# Mutating a nanobody against a cytochrome c oxidase subunit

The target is a cytochrome c oxidase subunit from Ditrysia.

Target sequence, possibly a single domain: MPEMIKSPADIKTAPFDPRFPNQNQTRYCYSSYLDFHRCQKVRGEKYEPCYYFQRCFKSLCPNEWVEKWDSQRAEGTFAGRI

Starting nanobody, numbered sequentially along the chain: QVQLQESGGGLVQAGGSLRLSCAASEHNSIIIAIGWFRQAPGKEREFVAAINLNNRSTYYADSVKGRFTISRDNAKRTQYLQMSSLKPEDTAVYYCAAEVEEVYDDDYETETYWGQGTQVTVSS

Co-folded model of the target and the binder:
Amino acid sequence: MPEMIKSPADIKTAPFDPRFPNQNQTRYCYSSYLDFHRCQKVRGEKYEPCYYFQRCFKSLCPNEWVEKWDSQRAEGTFAGRI
Amino acid sequence: QVQLQESGGGLVQAGGSLRLSCAASEHNSIIIAIGWFRQAPGKEREFVAAINLNNRSTYYADSVKGRFTISRDNAKRTQYLQMSSLKPEDTAVYYCAAEVEEVYDDDYETETYWGQGTQVTVSS
């Protein structure tokens, strides 16, 4: 395995290291995306409280990720459990 | 899981330009950053450039600022490193790397994936 920069811990704590972004924001983005769609599956598309999760993932996720996941759900290839 | 394939390396005269490509293929993964590292013979691997896919910010090592530009074509899932004003000191094997969140039902795991490398040789 090629040697990488110092260690994963160094990367996670470096404030301006672009190579390893904040994992918590990414995880919260993805979890909120799942929770929105899970909520809609259980309660229906018109259940207003589900939209809290939509506001979360729209503020946290890059648009490109959401577009990809939306396309995957439409095609039946999305890997997340909904 | 992510696979990375570099291309575009070769021999070029000093002052010349070269564009490296890194195609990413993925299954059930979230790529959160992609970048380039290089390793010259007898030296440690060093950071060259990266793009943060969360916010699209780009970053460069001081030794390449102003000469190299990283970009990404999201539709093709391909990143590019445009190298200009090349110097013999830029001679190295260039590696594409990606930081990835692998997602399991109730767990996440951060992993780094590496390409096999592409040789860039800058003659004087």
């Amino acid at each position: 395995m090629p040697e990488m920069i110092k260690s994963p811990a160094d990367i996670k704590t470096a404030p301006f290291d672009p190579r390893f972004p904040n994992q918590n924001q990414t995880r919260y983005c993805y979890s909120s995306y799942l929770d929105f769609h899970r909520c809609q599956k259980v309660r229906g598309e018109k259940y207003e409280p589900c939209y809290y999760f939509q506001r979360c993932f729209k503020s946290l996720c890059p648009n490109e990720w959401v577009e990809k996941w939306d396309s995957q759900r439409a095609e039946g290839t999305f890997a997340g459990r909904i | 899981q992510v696979q990375l394939q570099e291309s575009g390396g070769g021999l070029v005269q000093a002052g010349g330009s070269l564009r490296l490509s890194c195609a990413a293929s993925e299954h059930n993964s979230i790529i959160i950053a992609i970048g380039w590292f290089r390793q010259a013979p007898g030296k440690e691997r060093e950071f060259v450039a990266a793009i943060n896919l969360n916010n699209r910010s780009t970053y460069y090592a001081d030794s390449v600022k102003g000469r190299f530009t990283i970009s990404r074509d999201n539709a093709k899932r391909t990143q590019y490193l445009q190298m200009s004003s090349l110097k013999p000191e830029d001679t190295a094997v260039y590696y594409c790397a990606a930081e990835v969140e692998e997602v399991y039902d109730d767990d996440y795991e951060t992993e780094t994936y590496w390409g096999q490398g592409t040789q860039v040789t800058v003659s004087s």

Nothing here has been assayed, so every structure and every effect on binding is a computed prediction.

## Round 1: Ile30Val

If we introduce Ile30Val, we see far looser predicted binding. Binder Ile30, in CDR1, nestles against target Thr26, Tyr30, Trp65 and Trp69, whereas the valine variant cannot be placed reliably. Valine is only one carbon smaller, which suggests that this particular arrangement depends on isoleucine's reach. The starting design remains the running best.

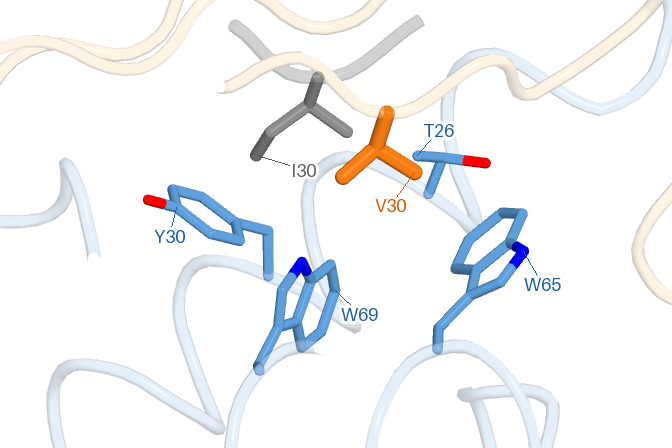
Ile30Val, with the old side chain gray, the new one orange, and target Thr26, Tyr30, Trp65 and Trp69 blue. Throughout, dashed lines are the polar contacts of just the one model drawn; the discussion ignores those that don't recur across predictions.

## Round 2: Asn52Met/Val103Ile/Asp105Gly/Thr112Asn

The computed effect of Asn52Met/Val103Ile/Asp105Gly/Thr112Asn is improved target engagement. In CDR3, Ile103 keeps valine's contact with target Tyr30, Gly105 gives up a salt bridge to target Arg81, and position 112 still has no steady partner. In CDR2, position 52 now grazes target Asn22 instead of Pro21.

The binder shifts, and its Asn54 moves a hydrogen bond from target Thr26 to Asn22. These contacts do not explain the gain, and all four mutations are carried forward.

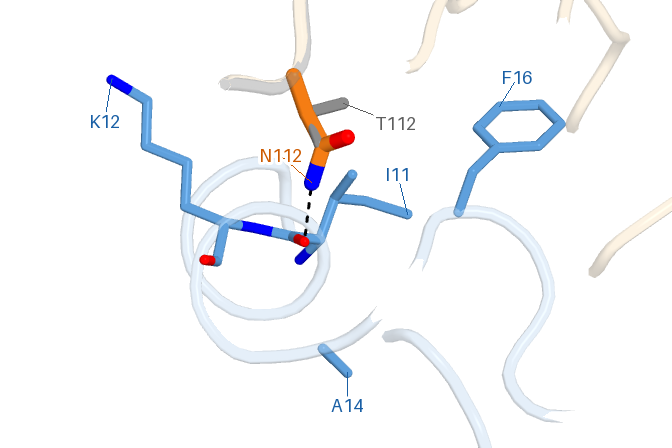
Thr112Asn near target Ile11, Lys12, Ala14 and Phe16, with the old binder overlaid on the new pose.

## Round 3: Leu53Ile/Arg56Asn/Tyr59Phe

Within CDR2, Leu53Ile/Arg56Asn/Tyr59Phe decreases predicted affinity. Ile53 settles against target Trp65, which leucine only grazed, and Phe59 finds target Pro15. Asn56 loses arginine's salt bridge to target Glu64, although binder Arg72 and Asn74 now engage that residue. Binder Asn54 lets go of target Asn22 and Trp65. The losses may outweigh the gains, and the set is dropped.

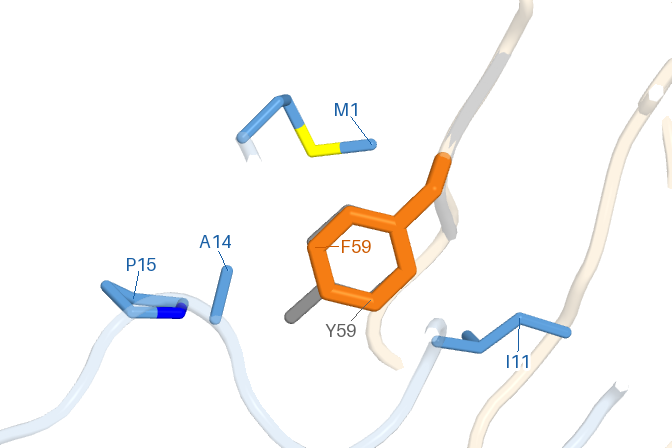
Tyr59Phe near target Ile11, Ala14 and Pro15, with the old binder overlaid on the new pose.

## Round 4: Ile30Phe/Ala50Met/Asn54His/Tyr108Gln

Adding Ile30Phe/Ala50Met/Asn54His/Tyr108Gln is expected to make binding much weaker, and no convincing complex emerges. Binder Ala50 has no steady contact to lose, but Ile30, Asn54 and Tyr108 all do. Tyr108, in CDR3, lies against target Arg27 and Tyr30 and hydrogen-bonds to target Ser31 and the Arg27 backbone. With all three loops disturbed, no single mutation can be blamed.

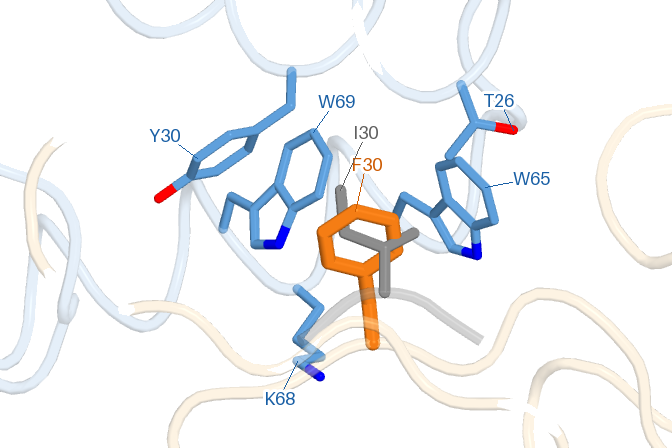
Ile30Phe among target Thr26, Tyr30, Trp65, Lys68 and Trp69.

## Round 5: Glu26Asn/Tyr59Trp/Ala98Val

Glu26Asn/Tyr59Trp/Ala98Val is predicted to render the binder far less potent at binding than the running best. Asparagine removes the charge that pairs CDR1's Glu26 with target Lys68. Binder Tyr59 and Ala98 lack steady target contacts, though larger replacements might crowd their loops. The variant's placement is too uncertain to tell.

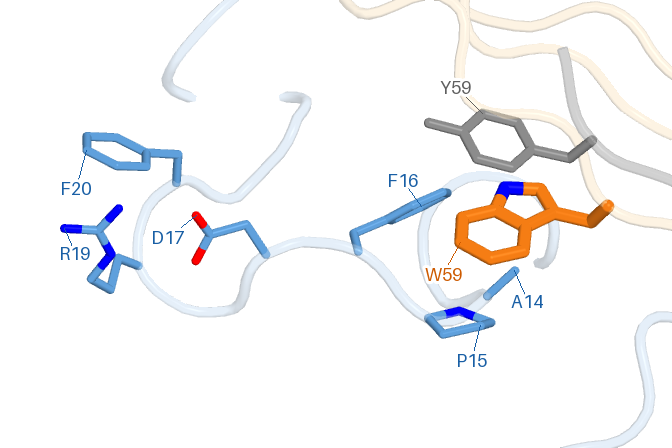
Tyr59Trp near target Pro15, Phe16, Asp17 and Arg19.

## Round 6: Ile30Ala/Ile31Asn/Tyr108Gln

With Ile30Ala/Ile31Asn/Tyr108Gln, we see far looser modelled binding and no dependable pose. Alanine removes most of the side chain that meets the target's tryptophans, Asn31 puts a polar group where isoleucine brushed target Trp65, and Gln108 removes the ring beside target Arg27 and Tyr30. Lost nonpolar surface is a plausible shared cause.

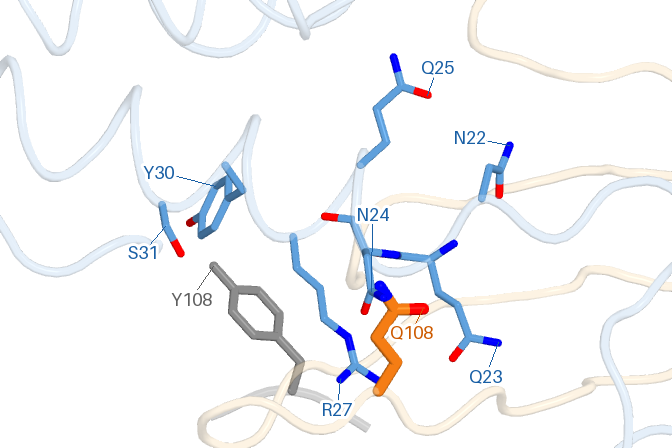
Tyr108Gln near target Arg27, Tyr30 and Ser31, with the variant overlaid on the earlier pose.

## Round 7: Ala33Phe

Ala33Phe reduces predicted engagement relative to the running best. Ala33, in CDR1, has no steady partner, while phenylalanine reaches target Ile11. That new hydrophobic contact does not explain the decline; perhaps the ring is awkward to accommodate. Alanine stays.

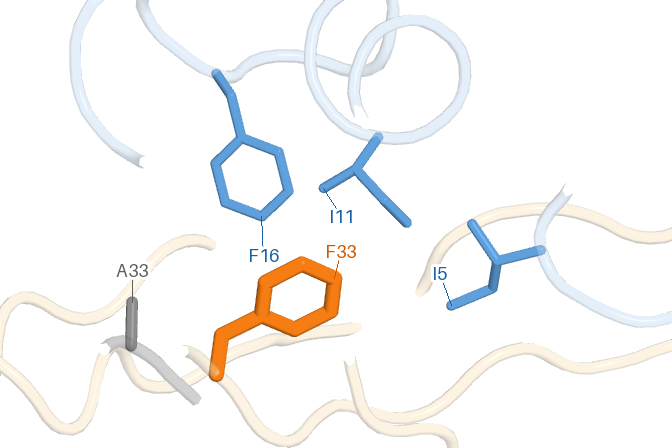
Ala33Phe with target Ile5, Ile11 and Phe16.

## Round 8: Ile31Ala/Leu53Phe/Asn54Phe/Thr110Ile

The Ile31Ala/Leu53Phe/Asn54Phe/Thr110Ile change sharply decreases computed affinity and leaves the pose unresolved. Binder Ile31 and Leu53 only skim the target around Trp65. Binder Asn54, however, hydrogen-bonds to target Asn22, as Thr110 in CDR3 does to target Gln23 and Arg27. Their nonpolar replacements cannot make those bonds, and two adjacent rings may also crowd CDR2.

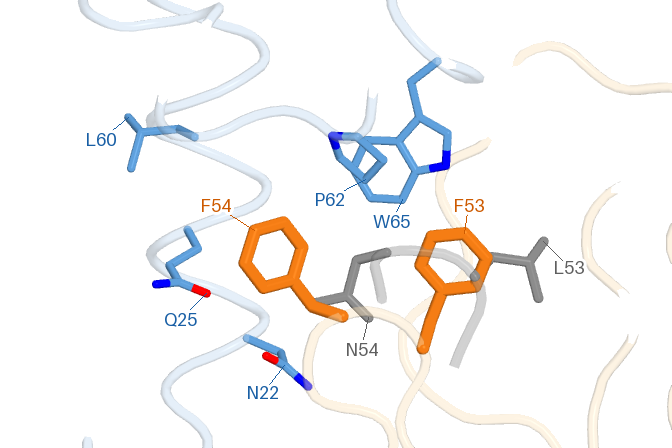
Asn54Phe and Leu53Phe near target Asn22, Pro62 and Trp65.

## Round 9: Ile30Leu/Glu99Leu/Glu101Phe/Asn112Thr

Adding Ile30Leu/Glu99Leu/Glu101Phe/Asn112Thr makes predicted binding far weaker, with no trustworthy placement. Leu30 changes the branching against the target's tryptophans, and Phe101 removes CDR3's glutamate salt bridge to target Arg27. Binder positions 99 and 112 have no steady contacts beforehand. Altered shape and lost charge could both matter.

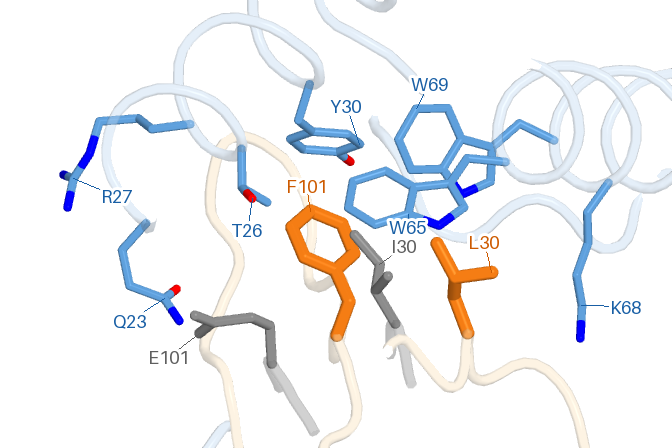
Ile30Leu and Glu101Phe with target Gln23, Arg27, Trp65 and Trp69.

## Round 10: Ile32Pro/Glu99Tyr/Ile103Ser

Ile32Pro/Glu99Tyr/Ile103Ser is expected to leave the binder much less able to hold the target, and no clear pose results. Binder Ile32 only brushes target Asn22 and Thr26, but proline could distort CDR1. In CDR3, Tyr99 adds bulk at an unengaged position, and Ser103 removes the hydrophobic side chain resting on target Tyr30. Their effects cannot be separated.

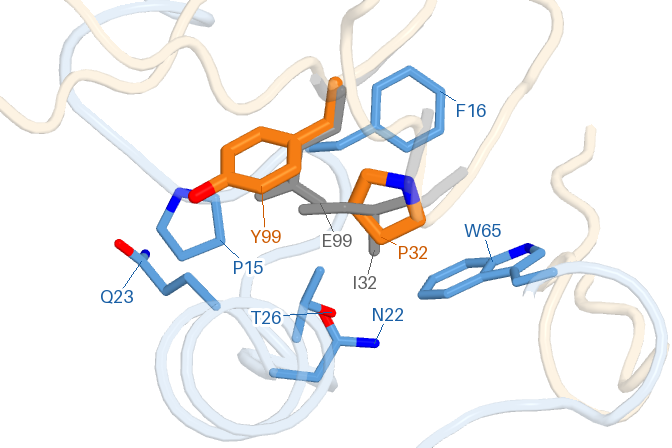
Glu99Tyr and Ile32Pro near target Phe16, Asn22 and Thr26, with the variant overlaid on the earlier pose.

## Round 11: Ile30Val

If we introduce Ile30Val into the round 2 design, still the running best, predicted binding is far looser. As in round 1, isoleucine's contacts with target Thr26, Tyr30, Trp65 and Trp69 give way to an uncertain placement. The round 2 mutations apparently do not compensate for the shorter side chain.

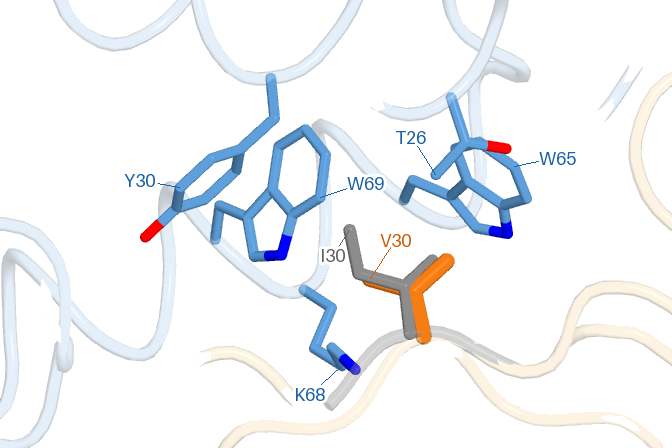
Ile30Val among target Thr26, Tyr30, Trp65, Lys68 and Trp69.

## Round 12: Tyr108Lys

The modelled effect of Tyr108Lys is greatly reduced engagement, without a reliable complex. Tyrosine offers a broad face to target Arg27 and Tyr30, plus hydrogen bonds to Arg27 and Ser31. Lysine is narrow and flexible and would bring positive charge beside the arginine, so lost packing and repulsion are both plausible causes.

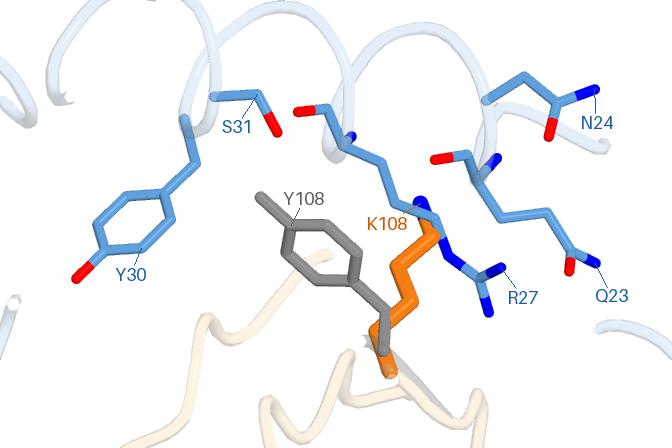
Tyr108Lys near target Arg27, Tyr30 and Ser31, with the variant overlaid on the earlier pose.

## Round 13: Ile30Val/Glu101Met/Tyr108Phe

Ile30Val/Glu101Met/Tyr108Phe is predicted to render the binder more potent at binding, and this becomes the running best. The pose shifts. Met101 trades glutamate's salt bridge with target Arg27 for packing against target Trp65 and Trp69, whose rings suit a flexible nonpolar chain. Val30 touches those rings and target Lys68. Phe108 loses the hydrogen bonds to target Ser31 but covers Thr26, Arg27 and Tyr30.

Binder His27, Asn28 and Ile31 gain backbone hydrogen bonds with target Lys68, Gln72 and Trp65, respectively, while binder Glu26 loses its salt bridge. Ile30Val alone is very costly, so its effect depends on its companions. Perhaps Met101 supplies packing that valine lacks, but no variant isolates this.

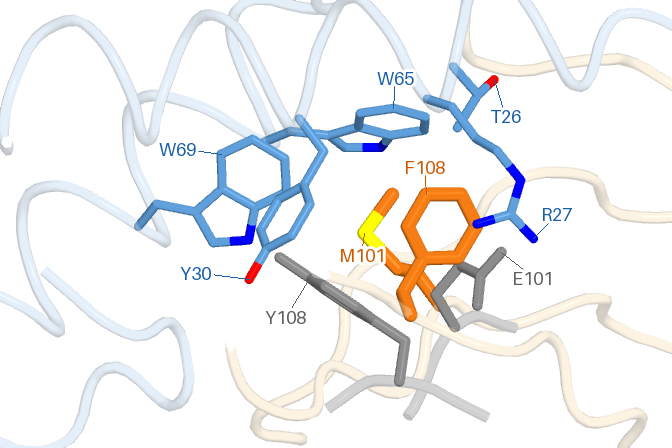
Tyr108Phe and Glu101Met with target Arg27, Tyr30, Trp65 and Trp69, with the old binder overlaid on the new pose.

## Round 14: Asn54Met

Within CDR2, Asn54Met increases predicted affinity and is carried forward. Asparagine hydrogen-bonds to target Asn22 and touches Pro62 and Trp65. Methionine gives up the bond, keeps both contacts and extends to target Gln25, Thr26 and Leu60. Filling this partly hydrophobic site seems worth more than the hydrogen bond.

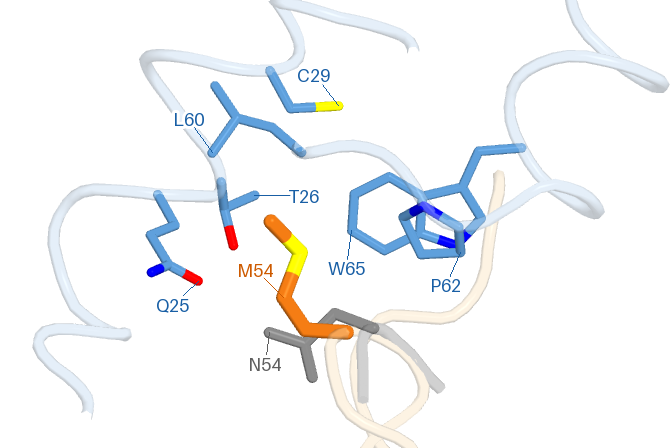
Asn54Met among target Gln25, Thr26, Leu60, Pro62 and Trp65, with the old binder overlaid on the new pose.

## Round 15: Phe108Thr

Adding Phe108Thr is expected to weaken binding. Phenylalanine spans target Thr26, Arg27 and Tyr30, while threonine reaches only Tyr30, and several CDR1 contacts rearrange. The smaller side chain probably covers too little of this helix, so Phe108 stays.

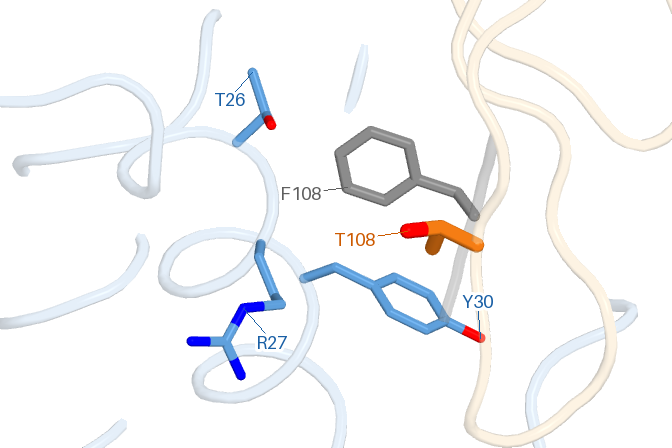
Phe108Thr with target Thr26, Arg27 and Tyr30.

## Round 16: Val30Gln/Leu53Met/Ala97Ser/Ala98Ser

Val30Gln/Leu53Met/Ala97Ser/Ala98Ser is predicted to give a weaker binder than the running best. Gln30 keeps both target tryptophans but loses Lys68, and Met53 remains peripheral. At the base of CDR3, the serines lose the alanines' contact with target Pro8. Binder Arg56 replaces Arg72 as the partner of target Glu64. Polar side chains may suit these nonpolar surfaces poorly, and the set is dropped.

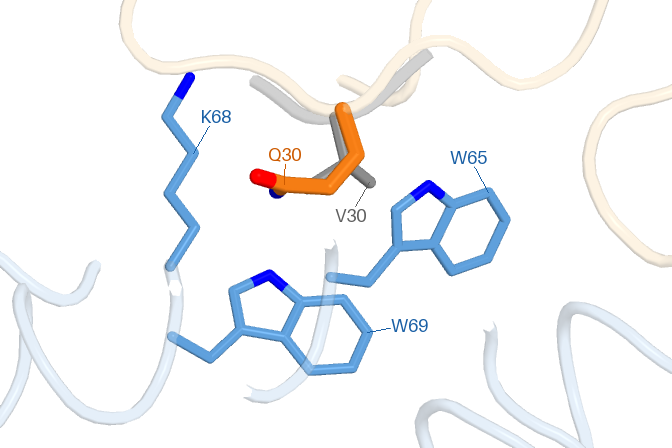
Val30Gln with target Trp65, Lys68 and Trp69.

## Round 17: Val30Thr/Ala33Ile/Met101Ala

With Val30Thr/Ala33Ile/Met101Ala, we see far looser computed binding. Thr30 loses target Lys68 but adds a hydrogen bond to Trp69, and Ile33 rests more fully on target Pro8. Ala101 no longer reaches target Trp65 or Trp69. Losing methionine's packing is a plausible cause, although the other mutations may contribute.

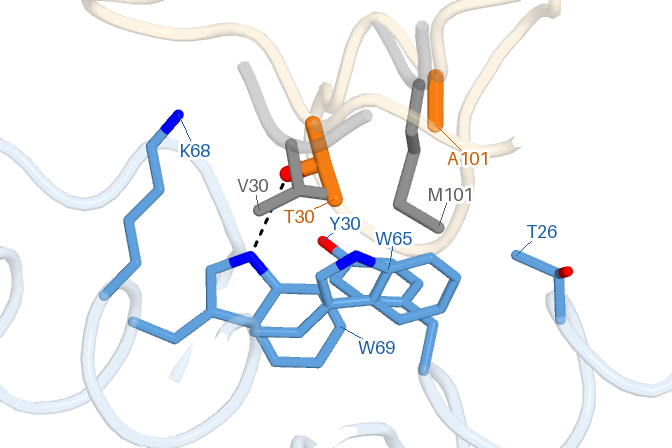
Val30Thr and Met101Ala near target Tyr30, Trp65, Lys68 and Trp69.

## Round 18: Leu53Arg/Asn55Glu/Phe108Leu

The predicted effect of Leu53Arg/Asn55Glu/Phe108Leu is greatly reduced engagement. Locally, little explains it: Arg53 gains a salt bridge to target Glu64, position 55 still grazes target Asn22, and Leu108 keeps phenylalanine's partners. The binder shifts, however, bringing its Glu26 near the like-charged target Glu64 and pulling Val30 off target Lys68. This rearrangement may be the cost, even though Glu26 regains its salt bridge.

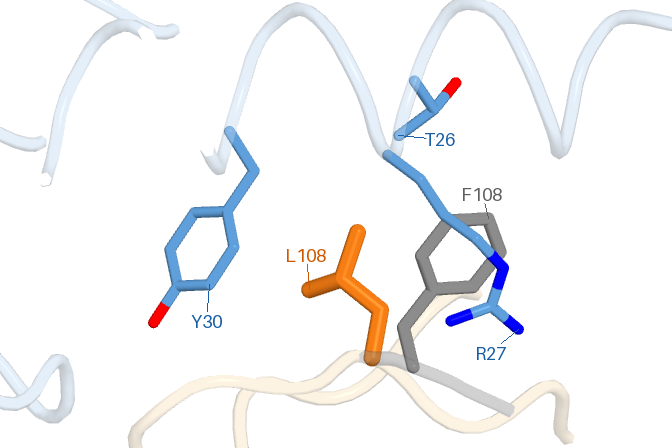
Phe108Leu near target Thr26, Arg27 and Tyr30, with the old binder overlaid on the new pose.

## The best design

The overall best is the round 14 design, carrying Ile30Val/Asn52Met/Asn54Met/Glu101Met/Val103Ile/Asp105Gly/Tyr108Phe/Thr112Asn. Its predicted binding is far better than the starting design's, with moderate confidence in the modelled interface.

Final sequence: QVQLQESGGGLVQAGGSLRLSCAASEHNSVIIAIGWFRQAPGKEREFVAAIMLMNRSTYYADSVKGRFTISRDNAKRTQYLQMSSLKPEDTAVYYCAAEVMEIYGDDFETENYWGQGTQVTVSS

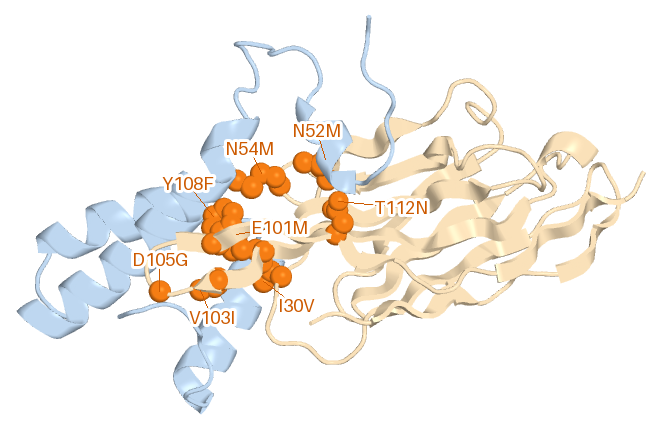
The final complex, with the target pale blue, the binder pale orange and side chains that differ from the start as orange spheres.

## What this target wants from a binder

The predictions favor nonpolar side chains fitted to the target's helices. Binder Val30 and Met101 share target Trp65 and Trp69, with valine favored only in the company of Met101 and Phe108. Binder position 54 benefits from a flexible methionine reaching toward target Leu60 and Pro62. Position 108 does best with an aromatic ring across target Arg27 and Tyr30, with binder Ile103 also meeting Tyr30.

Around this core, the favored design uses CDR1 backbone hydrogen bonds and lays framework Phe37 and Phe47 against the target's N-terminal segment. Salt bridges join binder Arg72 to target Glu64, Glu99 to target Lys12, Asp106 to target Arg38 and Arg81, and Asp107 to target Arg27.

The predictions argue against a small or positively charged residue at binder position 108, bulk at 33, and shortening position 30 on its own. Combinations that strip nonpolar surface from the core also fare poorly. An added contact helps only if the whole pose accommodates it.